# Antibody substitutions against an antibiotic biosynthesis monooxygenase

A phenylalanine on a loop marked the site on this target, an antibiotic biosynthesis monooxygenase from Burkholderiaceae. Together with nearby methionine and isoleucine side chains, it formed a nonpolar patch bordered by charged residues. All structures and binding effects described here were computed, and none was measured.

Target sequence: MKDRFAAVVHLKIKPEKLDRIKALLSDVGDAMSAEKEFVHAWVHHSKDDPTSLVIYEAWSCDIDYFMENLFSKPYRKTYEAEIASALREERNIEVLDYVQSYPGRRES

Starting antibody Fv: VH: EVQLVESGAEVKKPGSSVKVSCKASGYTFNDHPIHWVRQAPGQGLEWMGGIIPLYNYPYYAQKFQGRVTITADESTSTAYMELSSLRSEDTAVYYCARLASYFTPQLDVWGQGTTVTVSS VL: QSALTQPASVSGSLGQSVTISCTGTSSEVENLKGVSWYQQHPGKAPNLMIYEDKRASGVSNRFSGSKSGNTASLTISGLQAEDEADYYCSSRLSFSNEVFGGGTKLTVL

The two are predicted to dock like this:
């Protein structure tokens, strides 16, 4: 039985929509961080292109559970309604199976 | 303007497989799940499963689990349904239909249907 | 058997109203969620008519949908000859599980 998954999301955002999408991502991220199944997410942009975001997110549930219980949460609706028109290319999402992890040694 | 166009009719022998295509146009393919619904002669509508193209995430009715494979090709805006180990009771019209959104069960656009006949 | 039960047939005269019911009948369906109604003429693909109480684009205001408890209803007022068709309800039992009712043949007398 799979007990976790991760996803990598590539967002190539129209420059005039960047601030709006970052605000929506912040709202979704804040809400997602309260879900017990949420492990973490890292949001990066390409070094030379701040309009190209890469999001890595990890969940302590399998993708079936995520789709049934978390994908339809109300806090995702505004983002999902606006994101497609804010992109210069269609979203790319890669769902990942867990293999192994290497946690760092330093904790606060 | 929004259209789903399915592949042509097929005649198949028991034990073989069929793969029906569903080409979408007039909308952003990744924004709408595609479902597959069949209808045997004189019978009602039967949901088979669907796919969310964005996540490459198929899901299946329990009755068809293990015999049906639903896929999508974003580059051609085409969904596919493959049904294996065909039997005479699989003779039906196979429809693809899109959901209006991820969150509501509104099949708002339907393909014209693909007749699959399974006979010896 | 379908988890959604519809009468096999209903009939009404031109200009009258009819109501087609759709009831959850399985122990797994405690309350209907998100009910849609489809019309299908012979040899044609189904057409979405109603989601919940909202009409699909281009659907006459003679069609209305309602729900009470575990039963959804499609009401067609002012029956016309072209309303003679098969009607299906559907509901989404879960994200990955959808079901259709058995269908109702409407005859316009």
């Amino acid at each position: 039985m799979k007990d976790r998954f991760a996803a990598v999301v590539h967002l190539k955002i129209k420059p005039e929509k960047l601030d709006r999408i970052k605000a929506l991502l912040s709202d979704v991220g804040d809400a997602m961080s309260a879900e017990k199944e949420f492990v973490h997410a890292w949001v990066h942009h390409s070094k030379d292109d701040p309009t190209s975001l890469v999001i890595y997110e990890a969940w302590s549930c399998d993708i079936d559970y995520f789709m049934e219980n978390l994908f339809s949460k109300p806090y995702r609706k505004t983002y999902e309604a606006e994101i497609a028109s804010a992109l210069r290319e269609e979203r790319n999402i890669e769902v990942l199976d867990y293999v192994q992890s290497y946690p760092g040694r330093r904790e606060s | 303007e929004v259209q789903l166009v399915e592949s042509g009719a097929e005649v198949k022998k028991p034990g073989s497989s069929v793969k029906v295509s569903c080409k979408a146009s007039g909308y952003t393919f990744n924004d709408h799940p595609i479902h597959w619904v069949r209808q045997a002669p004189g019978q009602g509508l039967e949901w088979m499963g669907g796919i969310i193209p964005l996540y490459n995430y198929p899901y299946y009715a329990q009755k068809f689990q293990g015999r049906v494979t639903i896929t999508a090709d974003e580059s051609t805006s085409t969904a596919y349904m493959e049904l294996s180990s065909l039997r005479s009771e699989d003779t039906a019209v196979y429809y693809c239909a899109r959901l209006a959104s991820y969150f509501t069960p509104q099949l708002d656009v339907w393909g014209q249907g693909t007749t699959v006949t399974v006979s010896s | 058997q379908s988890a959604l039960t519809q009468p096999a047939s209903v009939s009404g005269s031109l200009g009258q109203s009819v109501t087609i019911s759709c009831t959850g009948t399985s122990s797994e369906v405690e309350n209907l969620k998100g009910v849609s109604w489809y019309q299908q003429h012979p040899g044609k693909a189904p057409n979405l008519m109603i989601y919940e109480d909202k009409r699909a684009s281009g659907v006459s205001n003679r069609f209305s949908g309602s729900k009470s408890g575990n039963t959804a209803s499609l009401t067609i007022s002012g029956l016309q000859a072209e309303d003679e068709a098969d009607y299906y309800c559907s509901s989404r039992l879960s994200f990955s599980n959808e079901v259709f009712g058995g269908g109702t043949k409407l005859t316009v007398l």

Residues were numbered sequentially along each chain, without an antibody numbering scheme. Each variant was compared with the parent, meaning the best design up to that round.

## 1. Heavy-chain D31W

With heavy-chain D31W, computed binding went down, and the parent stayed. The aspartate in CDR-H1 had only grazed target A84, and the tryptophan could not be placed reliably. Either added bulk or lost charge may have been responsible.

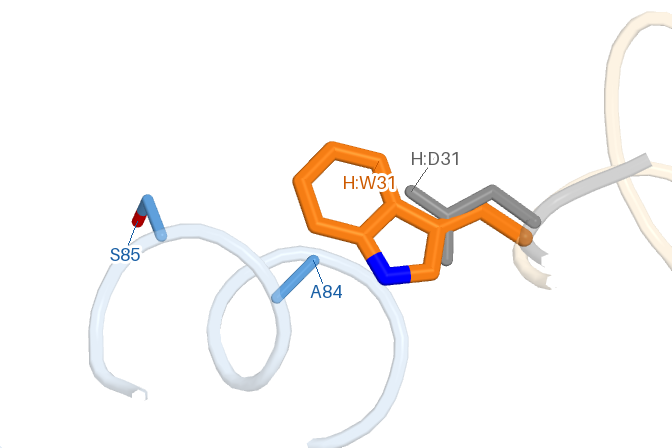
Heavy-chain D31W is shown with the old side chain in gray, the new one in orange, and target A84 and S85 in blue. Throughout, dashed lines are the polar contacts of just the one model drawn; the description keeps to bonds found in a majority of the models.

## 2. Heavy-chain F103Q

Heavy-chain F103Q left predicted affinity about the same and was not kept. The CDR-H3 phenylalanine had rested against target F71, S72, K77 and E80, whereas glutamine retained only S72. The ring was apparently less essential than its broad contact suggested.

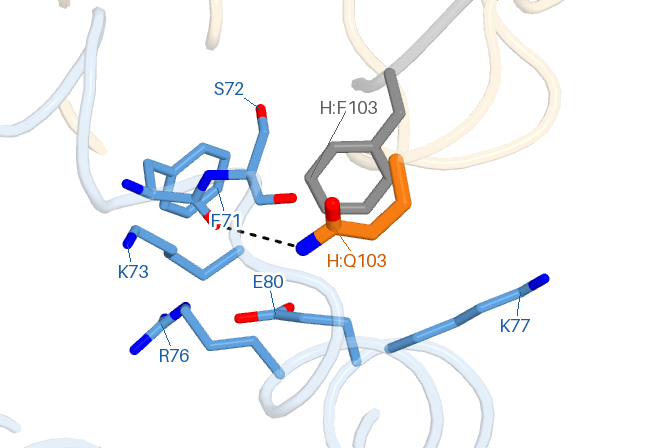
Heavy-chain F103Q is shown with target F71, S72, K77 and E80.

## 3. Heavy-chain L54Y/Y102F

Predicted affinity was far lower for heavy-chain L54Y/Y102F, and the pair was dropped. In the parent, L54 in CDR-H2 lay against target R91 and I93, while Y102 in CDR-H3 met target F71. Neither replacement had a dependable modelled position, and this round alone could not separate their effects.

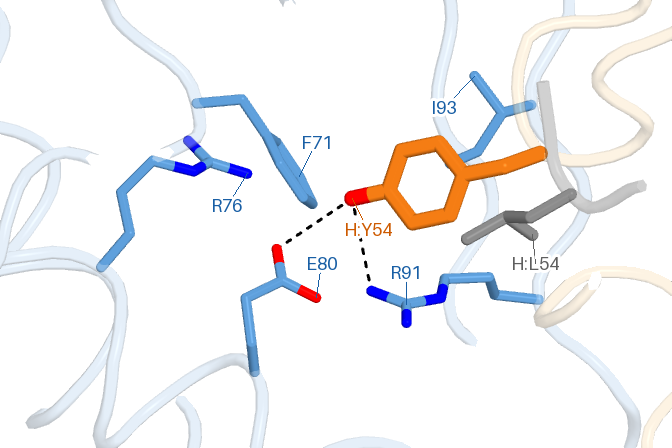
Heavy-chain L54Y is shown among target F71, E80, R91 and I93.

## 4. Heavy-chain Y55H

Heavy-chain Y55H was computed to be strongly unfavorable. This CDR-H2 tyrosine had covered the target's nonpolar patch of M67, F71 and I93. Histidine's placement was uncertain, but its smaller, more polar ring probably suited that surface poorly.

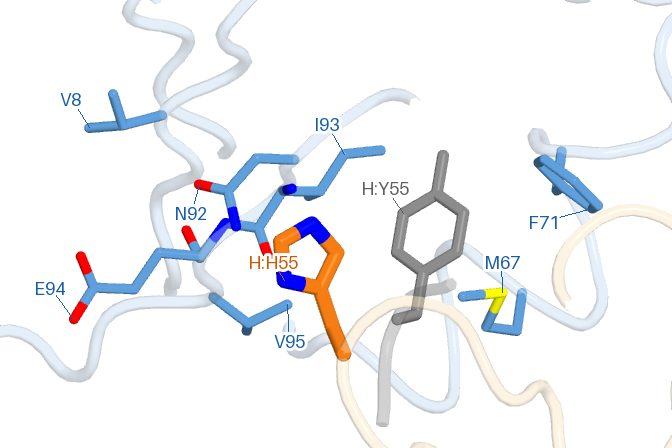
Heavy-chain Y55H is laid onto the parent's pose near target M67, F71, I93 and V95.

## 5. Light-chain F95W

Computed binding went down sharply with light-chain F95W. The CDR-L3 phenylalanine had pressed against target M67 and E68, with a backbone hydrogen bond to E68. No reliable pose emerged for tryptophan, whose larger ring system may not have fitted the same space.

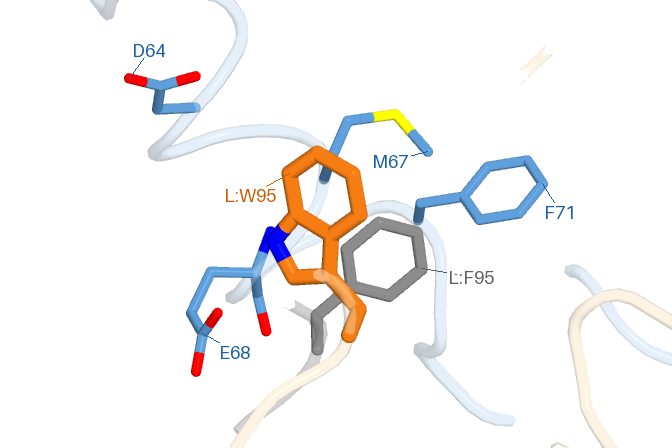
Light-chain F95W is shown beside target D64, M67, E68 and F71.

## 6. Heavy-chain Y102F

On its own, heavy-chain Y102F gave higher predicted affinity, and this variant became the parent. Phenylalanine preserved the tyrosine's contact with target F71 and also reached target E80. Elsewhere, heavy-chain D31 gained a salt bridge to target R91.

Removing the hydroxyl may have let the ring settle without the cost of burying a polar group. The result also pointed to heavy-chain L54Y as the likely source of the loss in round 3.

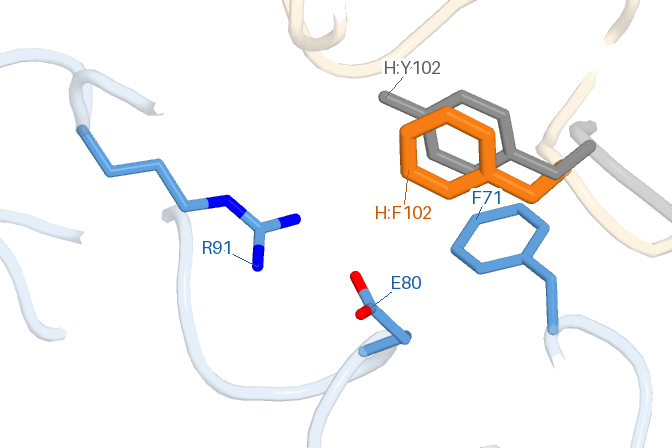
Heavy-chain Y102F is shown with target F71, E80 and R91.

## 7. Heavy-chain Q106P

Heavy-chain Q106P was computed to be unfavorable. Neither residue at this CDR-H3 position made lasting contact with the target, so the interface offered no direct explanation. Proline restricts the backbone and may have altered the loop's shape.

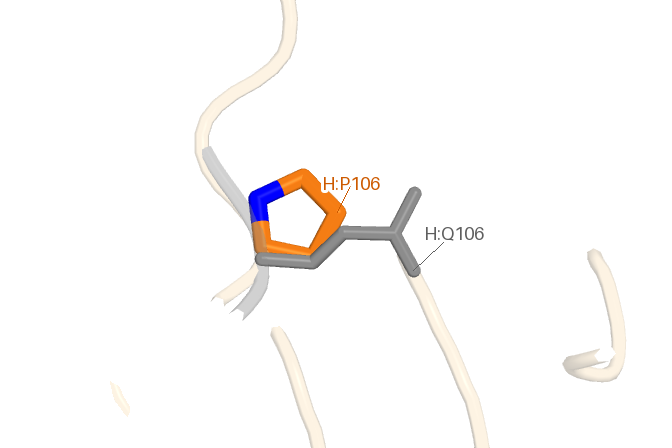
Heavy-chain Q106P is shown with no target residue close enough to draw.

## 8. Heavy-chain Y57L

Computed binding was essentially unchanged by heavy-chain Y57L, so the parent kept its tyrosine. That CDR-H2 residue had touched target I63, D64 and M67 and hydrogen-bonded to D64, while leucine reached only I63.

Other contacts shifted too. Heavy-chain Y55 gained target I63, and light-chain F95 exchanged target F71 for D64. Heavy-chain F102 lost target E80, and light-chain S96 lost its hydrogen bond to target E68. These gains and losses may have roughly cancelled.

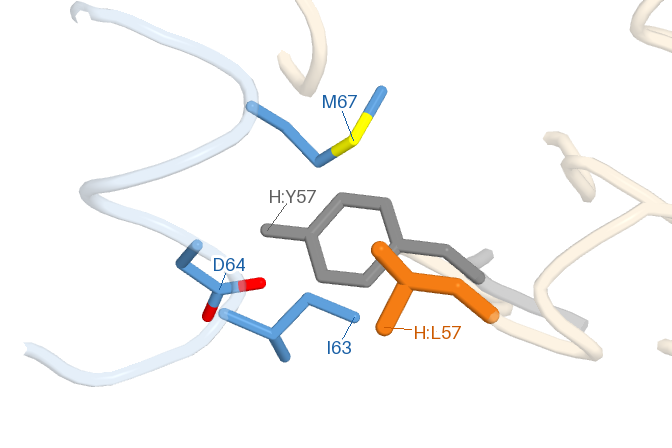
Heavy-chain Y57L is shown beside target I63, D64 and M67.

## 9. Heavy-chain Y57R

With heavy-chain Y57R, predicted affinity was lower. Arginine kept contact with target I63 and formed a salt bridge to D64, but gave up the tyrosine's packing against D64 and M67. Heavy-chain T28 gained target A84, while heavy-chain F103 lost target K77. Since leucine had been tolerated without reaching M67, a plausible cause was that the salt bridge did not repay the cost of stripping water from charged groups.

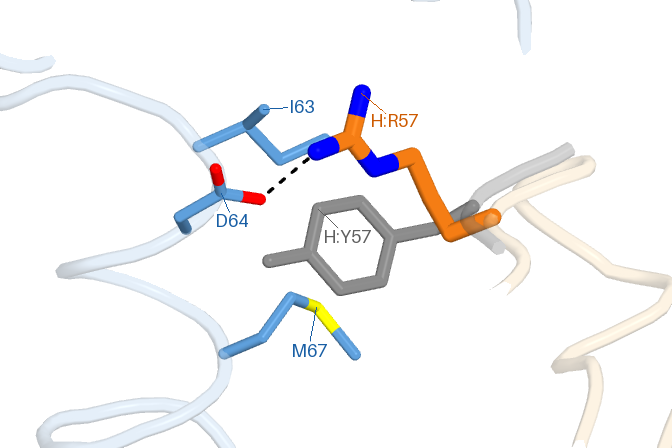
Heavy-chain Y57R is shown beside target I63, D64 and M67.

## 10. Heavy-chain L54E

Heavy-chain L54E sent computed binding far down. Leucine had lain against target R91 and I93, and glutamate could not be positioned with confidence. Although an acid near an arginine can look attractive, this position probably depended on nonpolar contact with the isoleucine and the arginine's carbon chain.

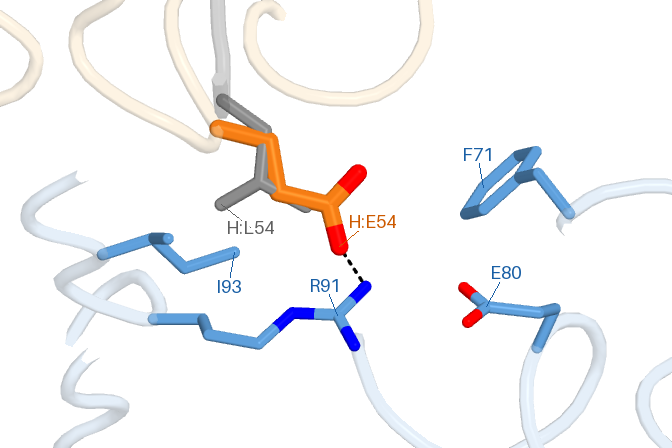
Heavy-chain L54E is shown among target F71, E80, R91 and I93.

## 11. Heavy-chain Y55R

For heavy-chain Y55R, predicted affinity was much lower. Arginine found no trustworthy pose in place of the tyrosine that had covered target M67, F71 and I93. As with histidine, the likely problem was a more polar side chain facing a nonpolar patch.

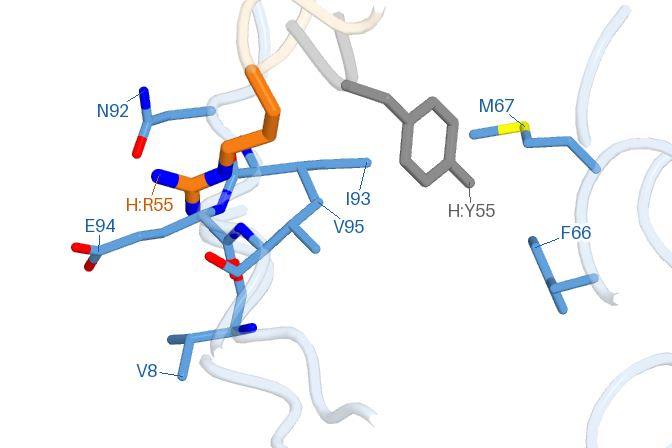
Heavy-chain Y55R is laid onto the parent's pose near target F66, M67, I93 and V95.

## 12. Heavy-chain I52V with light-chain K54E

When heavy-chain I52V was combined with light-chain K54E, computed binding went up greatly, and both were carried forward. In CDR-H2, isoleucine had only brushed target M67 and F71, whereas the smaller valine settled against M67. Light-chain position 54, in CDR-L2, had no persistent target contact before or after.

Valine may have improved the fit, and replacing lysine with glutamate may have changed longer-range electrostatics. Neither substitution was tested alone, so the gain could be assigned only to the pair.

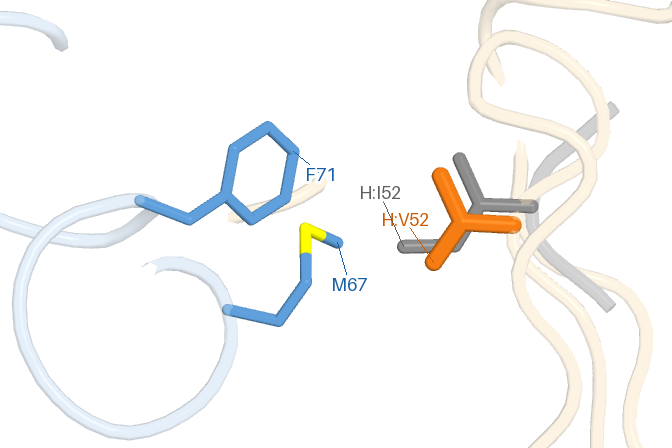
Heavy-chain I52V is shown with target M67 and F71.

## 13. Heavy-chain N30H

Heavy-chain N30H was computed to be unfavorable. In this parent, the CDR-H1 asparagine only lightly touched target E90 and R91. Histidine packed against E90 and hydrogen-bonded to both E90 and the R91 backbone. These added contacts did not explain the decline.

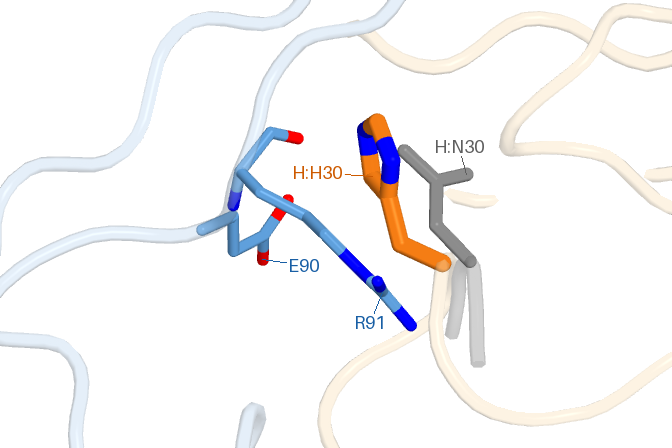
Heavy-chain N30H is shown beside target E90 and R91.

## 14. Heavy-chain L54W/Y55W

Computed binding went down steeply with heavy-chain L54W/Y55W. At position 54, tryptophan kept target R91 but exchanged I93 for F71. At position 55, it retained the tyrosine's contacts with target F66, M67, F71 and I93 and added A7 and V95.

Meanwhile, heavy-chain D31 gained target A84 but lost its salt bridge to R91, and heavy-chain F102 traded target E80 for S72. The bulky rings may have displaced their neighbors, though the effect of each could not be isolated.

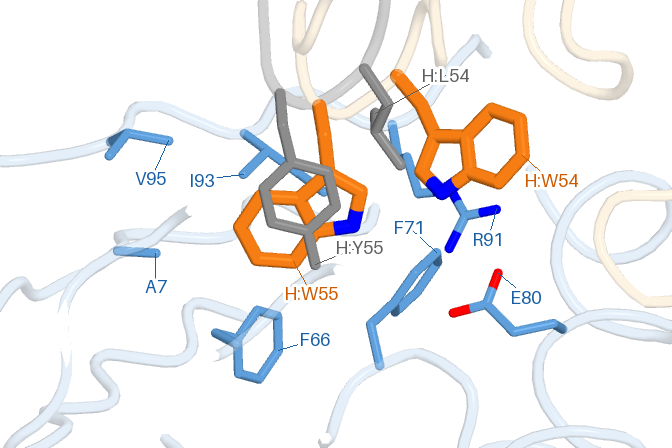
Heavy-chain L54W/Y55W is shown with target A7, F66, F71, R91, I93 and V95.

## 15. Heavy-chain N30R

Predicted affinity was lower with heavy-chain N30R. Where asparagine had made only glancing contact, arginine lay against target E90 and R91, formed a salt bridge to E90 and hydrogen-bonded to the R91 backbone. The contacts again failed to account for the result. Both larger residues tried here may have paid more in lost hydration or mobility than they recovered.

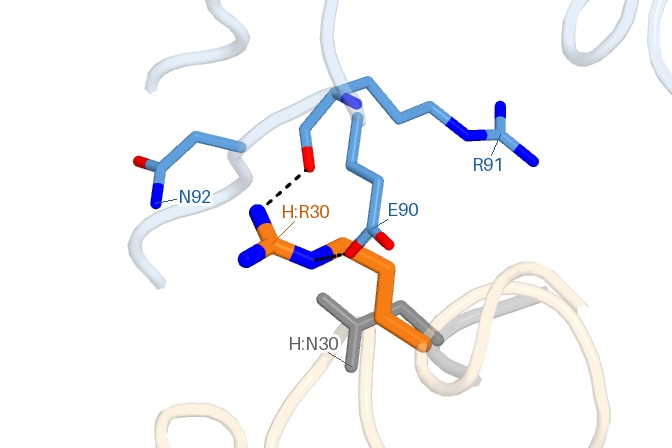
Heavy-chain N30R is shown near target E90, R91 and N92.

## 16. Light-chain K33E

Light-chain K33E was computed to be favorable and became part of the parent. Neither lysine nor glutamate at this CDR-L1 position touched the target consistently. An indirect effect on charge balance or loop conformation was possible, but the contacts established neither.

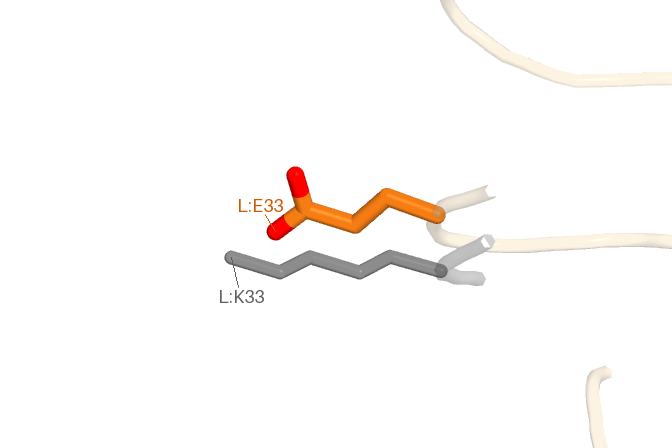
Light-chain K33E is shown with no target residue near enough to draw.

## 17. Heavy-chain F103T

Heavy-chain F103T brought computed binding down. Phenylalanine had spanned target S72, R76, K77 and E80, whereas threonine scarcely reached K77. Neighboring heavy-chain F102 also lost its backbone hydrogen bond to target S72. Because glutamine had been tolerated, albeit in an earlier parent, threonine's short, branched shape seemed a likelier cause than loss of the ring alone.

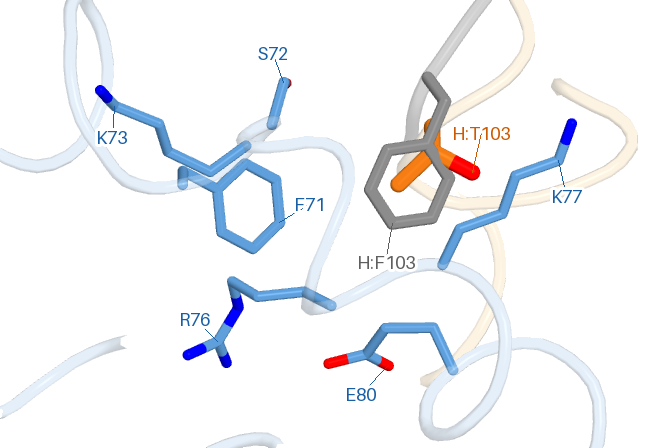
Heavy-chain F103T is shown with target S72, R76, K77 and E80.

## 18. Heavy-chain L99Q

Predicted affinity held about level with heavy-chain L99Q, and the parent was retained. Neither side chain at this CDR-H3 position engaged the target steadily. Light-chain F95 lost contact with target F71, with no evident net cost.

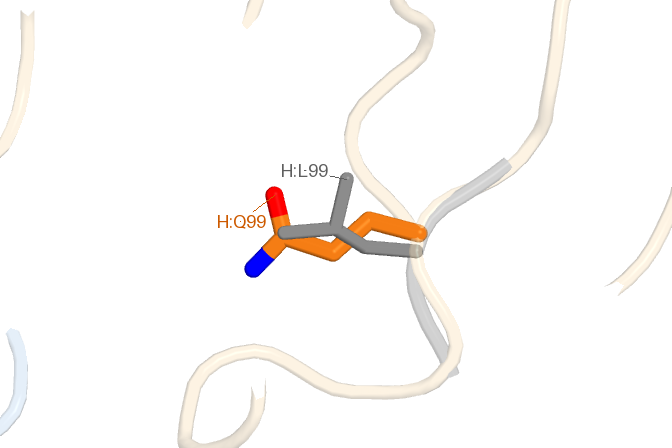
Heavy-chain L99Q is shown with no target residue within drawing range.

## What the predictions favored

The best design came from round 16 and carried heavy-chain I52V/Y102F and light-chain K33E/K54E. Its predicted affinity was far higher than that of the start, and its interface was modelled with confidence.

Final antibody Fv: VH: EVQLVESGAEVKKPGSSVKVSCKASGYTFNDHPIHWVRQAPGQGLEWMGGIVPLYNYPYYAQKFQGRVTITADESTSTAYMELSSLRSEDTAVYYCARLASFFTPQLDVWGQGTTVTVSS VL: QSALTQPASVSGSLGQSVTISCTGTSSEVENLEGVSWYQQHPGKAPNLMIYEDERASGVSNRFSGSKSGNTASLTISGLQAEDEADYYCSSRLSFSNEVFGGGTKLTVL

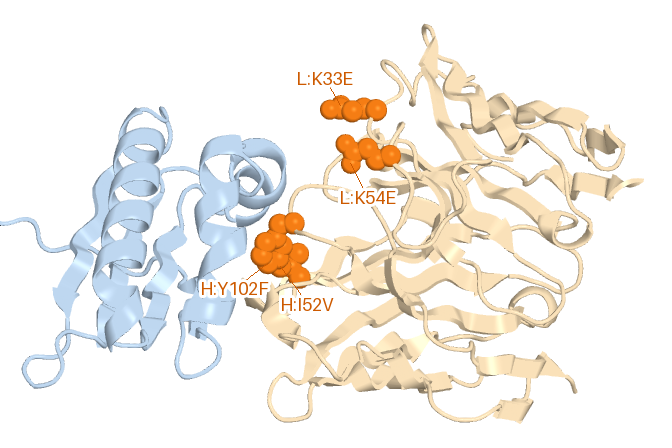
The final complex is shown with the target in pale blue, the antibody in pale orange, and side chains that differ from the start as orange spheres.

The predictions favored closely fitted, largely nonpolar side chains over target M67, F71 and I93. That meant leucine at heavy-chain 54, tyrosine at heavy-chain 55, and phenylalanine at heavy-chain 102 and light-chain 95. Valine at heavy-chain 52 joined this core, although it was favored only as a pair with light-chain E54. Glutamate was also preferred to lysine at light-chain 33, outside the direct contacts.

Around the core, the favored design paired heavy-chain D31 with target R91, heavy-chain N30 with target E90, and light-chain S96 with target E68, all through small polar or acidic residues. Heavy-chain 57 tolerated tyrosine or leucine, and heavy-chain 103 tolerated phenylalanine or glutamine.

The predictions argued most strongly against charged, more polar or bulkier replacements in the core. They also disfavored larger residues at heavy-chain 30 and 31, along with heavy-chain R57, T103 and P106. Extra contacts, even salt bridges, were not enough by themselves to raise predicted affinity.